# Tuning a helical minibinder against a Clostridium DUF3006 protein

The target, a DUF3006 domain-containing protein from Clostridium, possibly one domain of it: MSLKISHTNIRSKEYKMKKIIVDRIEGHFIVCEDEKENILELKKDDVIGDVKEGDVLVKGKDGKFCLDKALTEKRKKEIEDLMKGMWE

The starting minibinder, 69 residues long: NHVTLREFRKTLAEFKASKRRLIRALRRYIRNGKPYDPELMKEIDELMPETKQLYREVKRQERILKAQQ

The two are predicted to dock like this:
């Protein structure tokens, strides 16, 4: 990295680890979608802990996906806000 | 006013399917930073009232079923 502007752009993109969202659970498979709408099928061994539909996962240093609790809660609230008033 | 369990289960299934499609579309919308995507926005605009109407119908049938007991 020879320039801060170049380093910032590259490091920011490289530092943001791939985030995926759980679409559904099908038996032993966890079906996820990435930011480009590509489908990824994970097994329980690929994930730390239990996950459910709508969870946001991030790949950790050990190569396994784990729950990003903060982003999961943020996305849940954003969806709830967009659906405000539908259940009255 | 009469609703069968079969009718209720059918309406409930339609609601759940519509809701799932809506939530999936909203996730894509939020994930991408709420982009200008007219096809996605059209899908959301169609699914919102559909899901709301199905929810209200589920609740209407639920009340009728409870009164039939």
């Amino acid at each position: 990295m020879s320039l801060k502007i170049s380093h910032t752009n590259i490091r920011s993109k490289e530092y943001k680890m791939k985030k995926i969202i759980v679409d559904r659970i099908e038996g032993h498979f966890i079906v996820c979608e990435d930011e480009k709408e590509n489908i990824l099928e994970l097994k329980k061994d690929d994930v730390i802990g239990d996950v459910k539909e709508g969870d946001v996962l991030v790949k950790g240093k050990d190569g396994k996906f784990c729950l990003d609790k903060a982003l999961t809660e943020k996305r849940k609230k954003e969806i709830e806000d967009l659906m405000k008033g539908m259940w009255e | 006013n009469h609703v069968t369990l079969r009718e209720f289960r059918k309406t409930l299934a339609e609601f759940k399917a519509s809701k799932r499609r809506l939530i999936r579309a909203l996730r894509r919308y939020i994930r991408n930073g709420k982009p200008y995507d007219p096809e996605l926005m059209k899908e959301i605009d169609e699914l919102m009232p559909e899901t709301k109407q199905l929810y209200r119908e589920v609740k209407r049938q639920e009340r009728i079923l409870k009164a039939q007991q």

The site had two chemical characters. Target I79, L82 and M83 formed a hydrophobic patch on a helix, extended by M86 and W87 in the following loop. Nearby strands and loops offered the acidic D23, E33, E35, E37 and E53. The binder's first helix met both regions, while its second lay against target M86 and W87.

All structures here were computed models, and all outcomes were predictions drawn from them rather than measurements. Each variant was built from, and compared with, the best design so far, called the incumbent.

## The first helix and the hydrophobic patch

The first variant combined F15A, I23L, I30Y and K52N. Binder F15, I23 and K52 had rested on target W87, M83 and M86 respectively, and I30 among target R75, E78, I79 and L82. The predicted hold on the target was far looser. No reliable binding arrangement emerged. Tyrosine may have been too bulky for position 30, but no edit could be blamed individually.

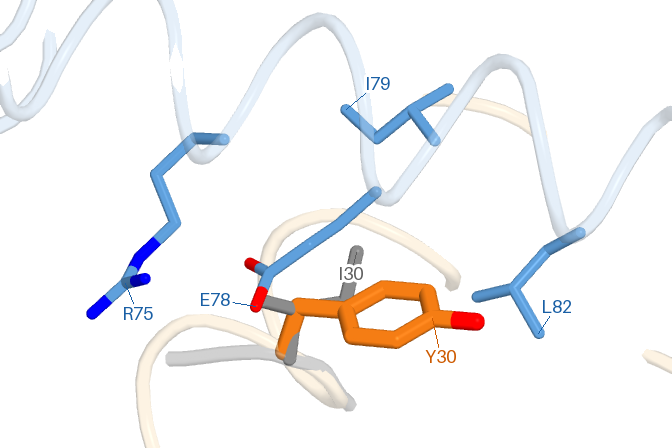
I30Y overlaid on the earlier pose, with the old side chain gray, the new one orange, and target R75, E78, I79 and L82 blue. Each close-up shows one of several predicted models, with close polar atoms joined by dashes; a bond that most other predictions lack is treated as absent in the text.

R21K exchanged one positive side chain for another at a first-helix position with no lasting target contact. The computed verdict was neutral, and the incumbent stayed. Lysine made no steady contact either, which probably explained the indifference.

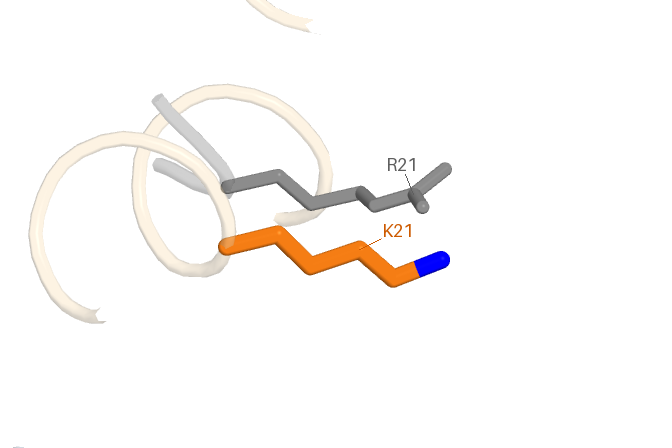
R21K, with no target residue near enough to draw.

The next variant carried L26E, P49A, E57L and V58A. Binder L26 had nestled against target I79, L82 and M83, while the other three, on the second helix, had no regular partners on the target. Interaction was predicted to be strongly disfavoured. The binder's placement became uncertain. A charge facing the hydrophobic patch was the leading suspect, although the other edits could have disturbed the binder's fold.

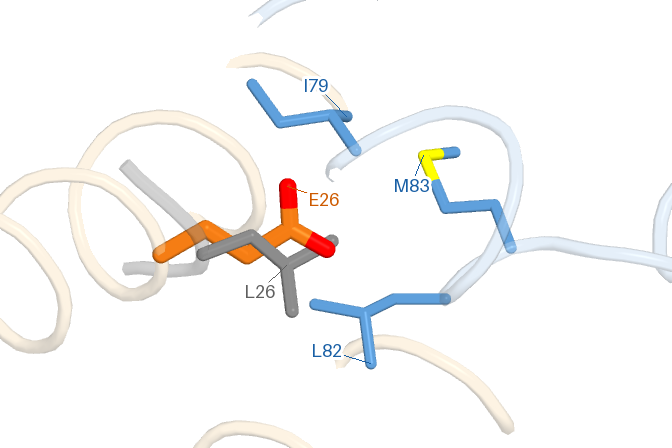
L26E overlaid on the earlier pose, beside target I79, L82 and M83.

I30H alone replaced the isoleucine that lay among target R75, E78, I79 and L82. The modelled verdict was severely detrimental. No dependable complex was available to inspect, but histidine's flat, polar ring was plausibly a poor substitute for a compact hydrocarbon next to the target's I79 and L82.

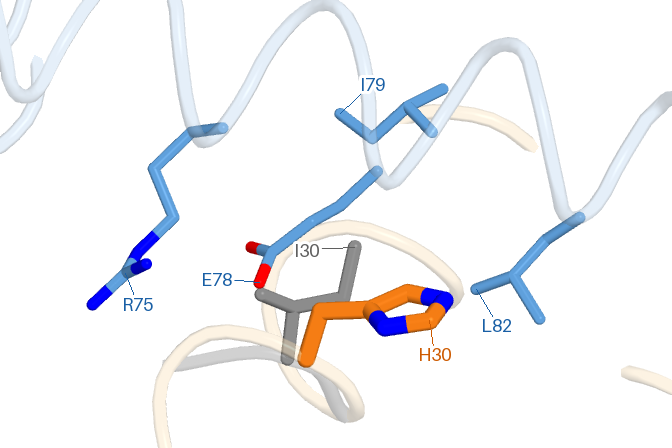
I30H overlaid on the earlier pose, among target R75, E78, I79 and L82.

L26I swapped the leucine touching target I79, L82 and M83 for its isomer. The expected hold was looser, and the binder no longer had a well-defined position. Isoleucine is similarly hydrophobic but branches closer to the backbone, so shape seemed to matter here as well as greasiness.

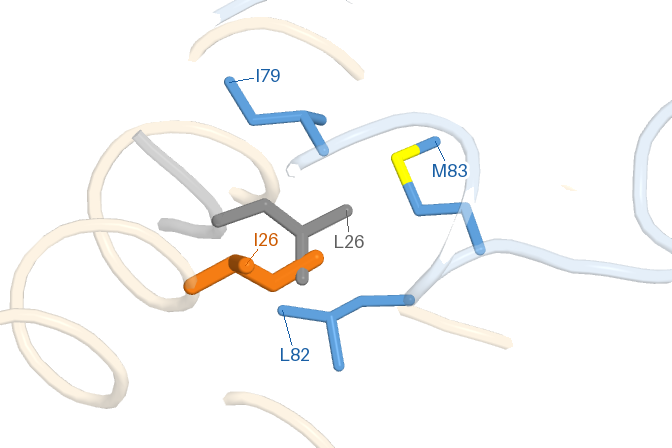
L26I facing target I79, L82 and M83.

L26M put a longer, unbranched side chain in place of the same leucine. The predicted verdict was a loss. Methionine still reached target I79, L82 and M83. Elsewhere, binder Y29 settled against target L82, and binder R20 leaned on target D23 but lost its salt bridge to E53. That lost pairing, or the cost of ordering a flexible methionine, may have outweighed the added contacts.

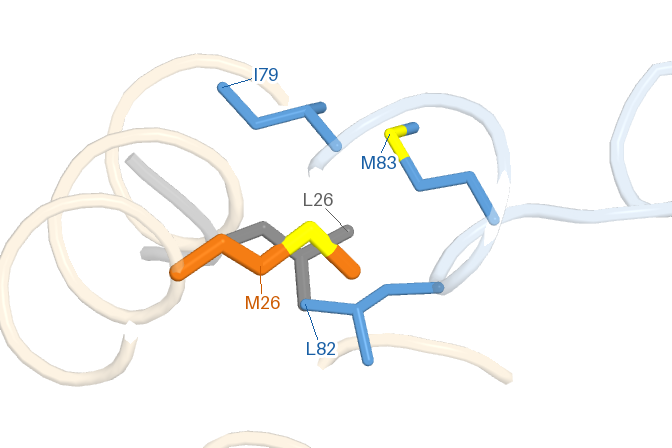
L26M beside target I79, L82 and M83.

## The end of the first helix and the surrounding contacts

H2N, F15Y, R31E and R63K came together. Binder H2 and R63 had no persistent target contacts, and F15 touched target W87. Binder R31 lay against target E33 and E35, forming a salt bridge with E33 and a hydrogen bond to the backbone of D34. Under this variant, modelled binding was heavily disfavoured. Its contacts could not be read reliably. Charge reversal beside an acidic cluster was a likely cause, though R31E was never tested alone.

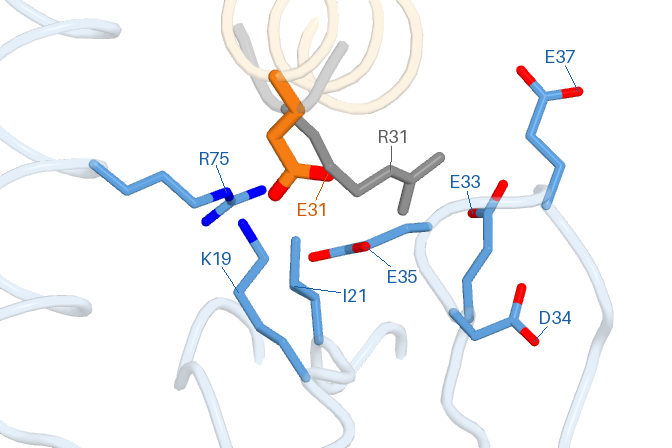
R31E with nearby target residues, including E33, D34, E35 and E37.

Y29T shortened a first-helix tyrosine that only grazed target L82. The computed verdict was strongly detrimental. The complex became ill-defined, and so faint an original contact did not explain so large a loss. The ring may have supported the binder's own structure, or threonine, a weak helix former, may have unsettled this turn.

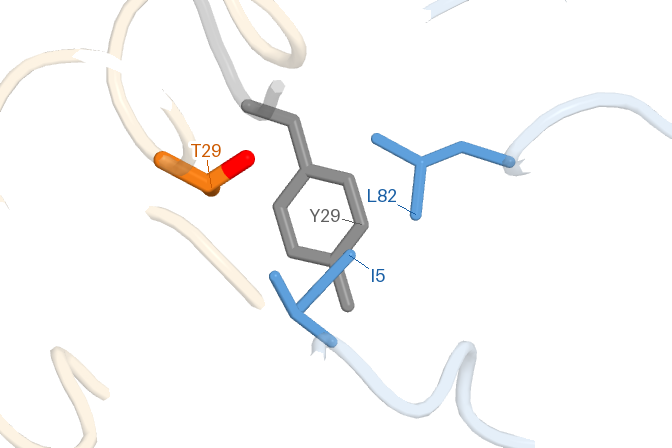
Y29T with target I5 and L82.

L26E was then tried by itself, replacing the leucine set against target I79, L82 and M83. The predicted hold was far looser, with no trustworthy docked arrangement. This edit was therefore damaging without its earlier companions, probably because glutamate would have to shed water against a surface offering no compensating charge.

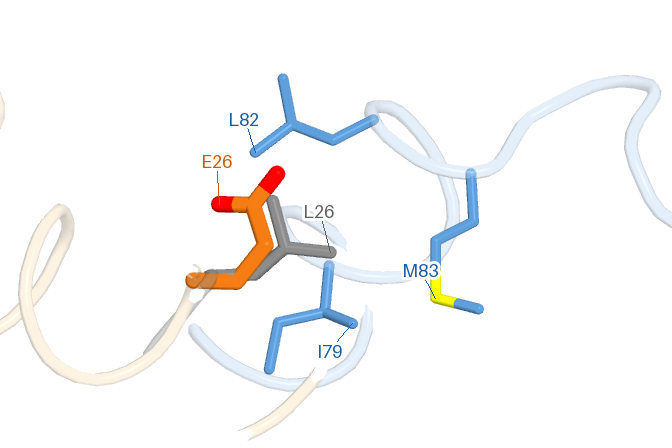
The single edit L26E superimposed on the earlier pose, with target I79, L82 and M83.

K52F placed an aromatic ring on the second helix, where lysine had leaned on target M86. The modelled verdict was a loss. The binder could not be placed with confidence, so the cause remained unclear. A rigid ring may have fitted beside the target's loop less readily than a flexible lysine.

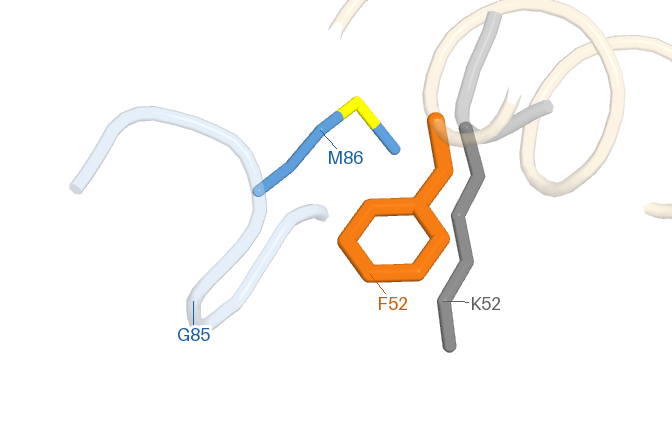
K52F near target G85 and M86.

Another variant joined F15G, L22R, I30E and R31M. Binder F15 and L22 had touched target W87 and M86 respectively, I30 the target helix, and R31 the acidic stretch around target E33. Interaction was expected to be greatly disfavoured. No convincing complex formed in the model. Charging hydrophobic positions, removing a salt bridge and putting glycine in a helix could each have contributed.

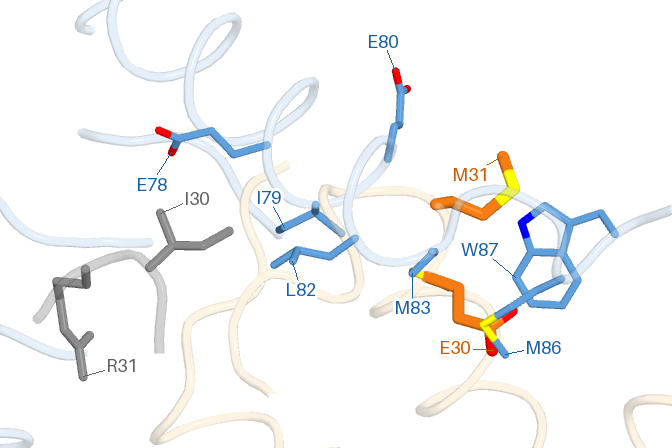
R31M and I30E overlaid on the earlier pose, with target residues including E78, I79, L82 and M83.

F15V, R27Y, R28K and I30N also altered the first helix. Binder R27 and R28 had formed salt bridges with target E53 and E37 respectively, while F15 met target W87 and I30 the target helix. The predicted verdict was severely detrimental. The binding geometry was unresolved. A polar residue at position 30 again accompanied a large loss, but its share could not be separated from the rest.

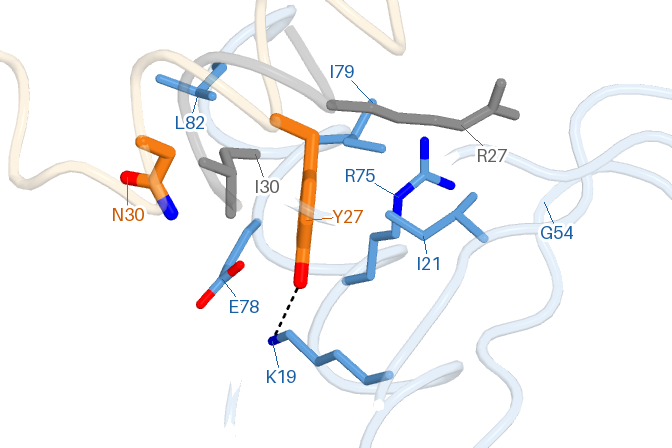
R27Y and I30N with target residues including I21, R75, I79 and L82.

## The binder's connecting loop and the surface around target M86

P35K changed a proline in the loop between the binder's helices, where it had no sustained target contact. The predicted hold was tighter, and this variant became the incumbent. K35 made no steady contact itself. However, binder Y29 now rested on target L82, binder R20 lay against target R24, and binder R31 gained a salt bridge to target E37 while losing its hydrogen bond to the D34 backbone. A freer loop may have let the first helix settle, or added positive charge may have suited the acidic target.

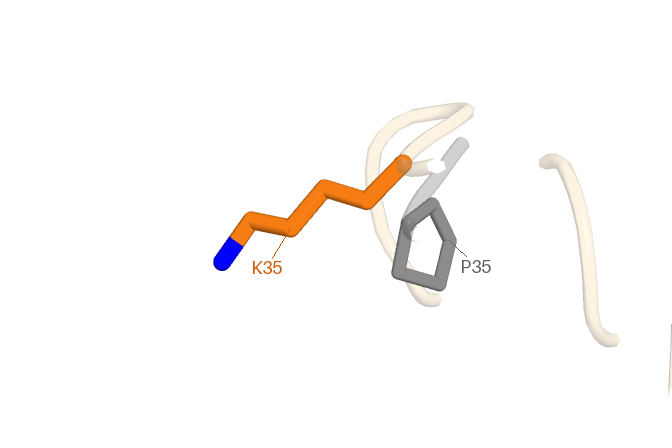
P35K, with the old binder overlaid on the new pose and no target residue near enough to draw.

L22V shortened a first-helix leucine that, in this incumbent, touched target M83 and M86. The computed verdict was a gain, and the edit was carried forward with P35K. Valine kept only the M83 contact. Salt bridges appeared from binder R27 to target D23 and from binder K34 to target E78, and binder T51 met target W87. Binder R20 lost its bridge to target D23 but also its close approach to the like-charged target R24. The benefit seemed to come from this wider adjustment.

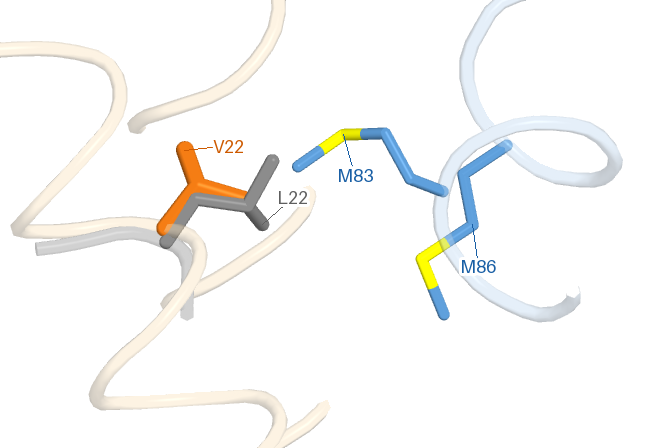
L22V beside target M83 and M86.

K52Q removed the charge from a residue that by now lay against target W87 and hydrogen-bonded to its backbone. Interaction was predicted to be disfavoured, so the incumbent stood. Glutamine still touched W87 but bonded to the target's M86 backbone instead, and binder V22 and M48 both lost contact with target M83. Weaker hydrophobic packing may have been the cost in this setting.

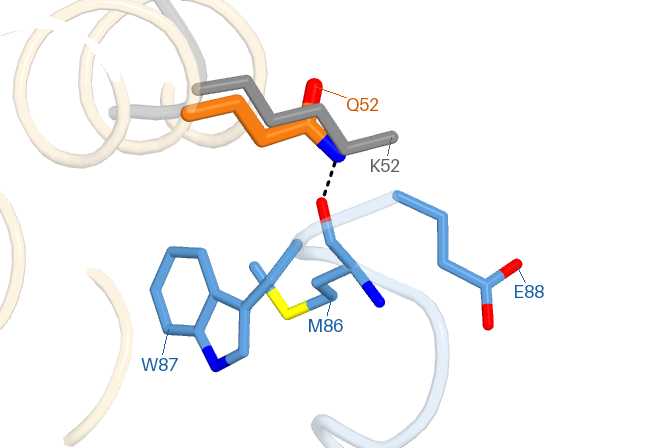
K52Q with target M86, W87 and E88.

I44V trimmed a carbon from a second-helix residue touching target M86. The modelled verdict was inconsequential, and the edit was not kept. Valine still reached M86, suggesting that the extra carbon had added little.

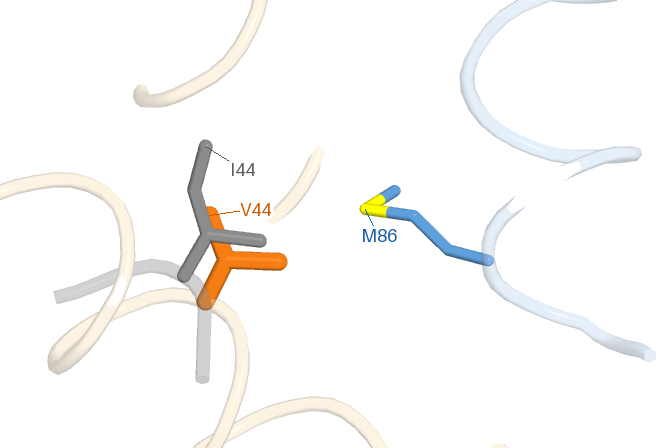
I44V next to target M86.

V22L, M48K, P49A and K52Q were combined in one variant. Binder V22 had touched target M83, and M48 had covered target M83, M86 and W87. Binder K52 had rested on target W87 and bonded to its backbone, while P49 had no stable contact. The predicted hold was tighter, making this the incumbent.

The restored L22 spanned target M83 and M86. Binder K48 hydrogen-bonded to the backbone of target L82, and both K48 and Q52 lay against M86. Binder F15 and K19 regained target W87, and I23 regained target M83. In exchange, binder L26 and I44 left target M86, and binder K34 lost its bridge to target E78. Lysine may have suited position 48 by pairing a hydrocarbon stem with a polar tip, but no edit could take sole credit. K52Q had hurt alone and V22L undid an earlier gain, so their effects either depended on context or were outweighed.

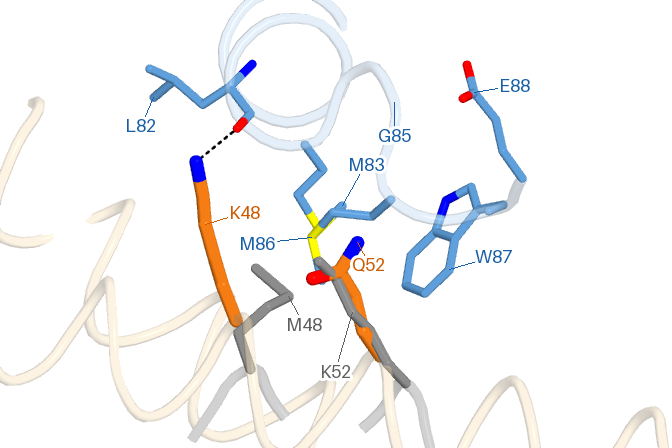
M48K and K52Q with target residues including L82, M83, M86 and W87.

## The whole interface

That variant was the best overall, with far better predicted binding than the start and a confidently modelled interface. It carried P35K, M48K, P49A and K52Q, with position 22 back at leucine.

Its sequence: NHVTLREFRKTLAEFKASKRRLIRALRRYIRNGKKYDPELMKEIDELKAETQQLYREVKRQERILKAQQ

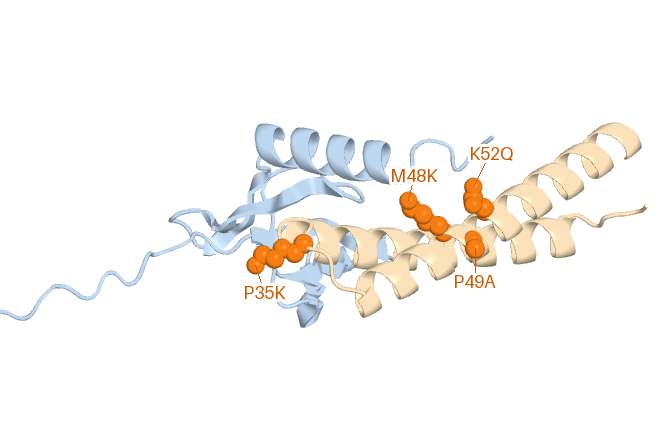
The final complex, with the target pale blue, the binder pale orange, and side chains that differ from the start as orange spheres.

The predictions favoured a closely fitted hydrophobic centre, with binder L26 and I30 against the target helix. Glutamate at 26 and histidine at 30 were very costly, and even isoleucine or methionine at 26 fell short. Binder Y29 was worth keeping despite its modest initial contact.

Around that centre, the best model set binder R20, R24, R27, R28 and R31 against the target's acidic residues. Binder L22 and I23 covered target M83, while F15, K19, T51 and Y55 gathered around target W87. Most of these were never edited alone, so their individual importance remained an inference. Position 22 accommodated leucine or valine, lysine was preferred to proline at 35, and K48, A49 and Q52 were supported only in combination.

Overall, the predictions favoured aliphatic side chains on the target helix, positive ones facing the acidic region, and flexible, polar-tipped ones at 48 and 52 beside target M86. They argued against polar or charged residues at 26 and 30, threonine at 29, phenylalanine at 52 and, less certainly, a negative charge at 31.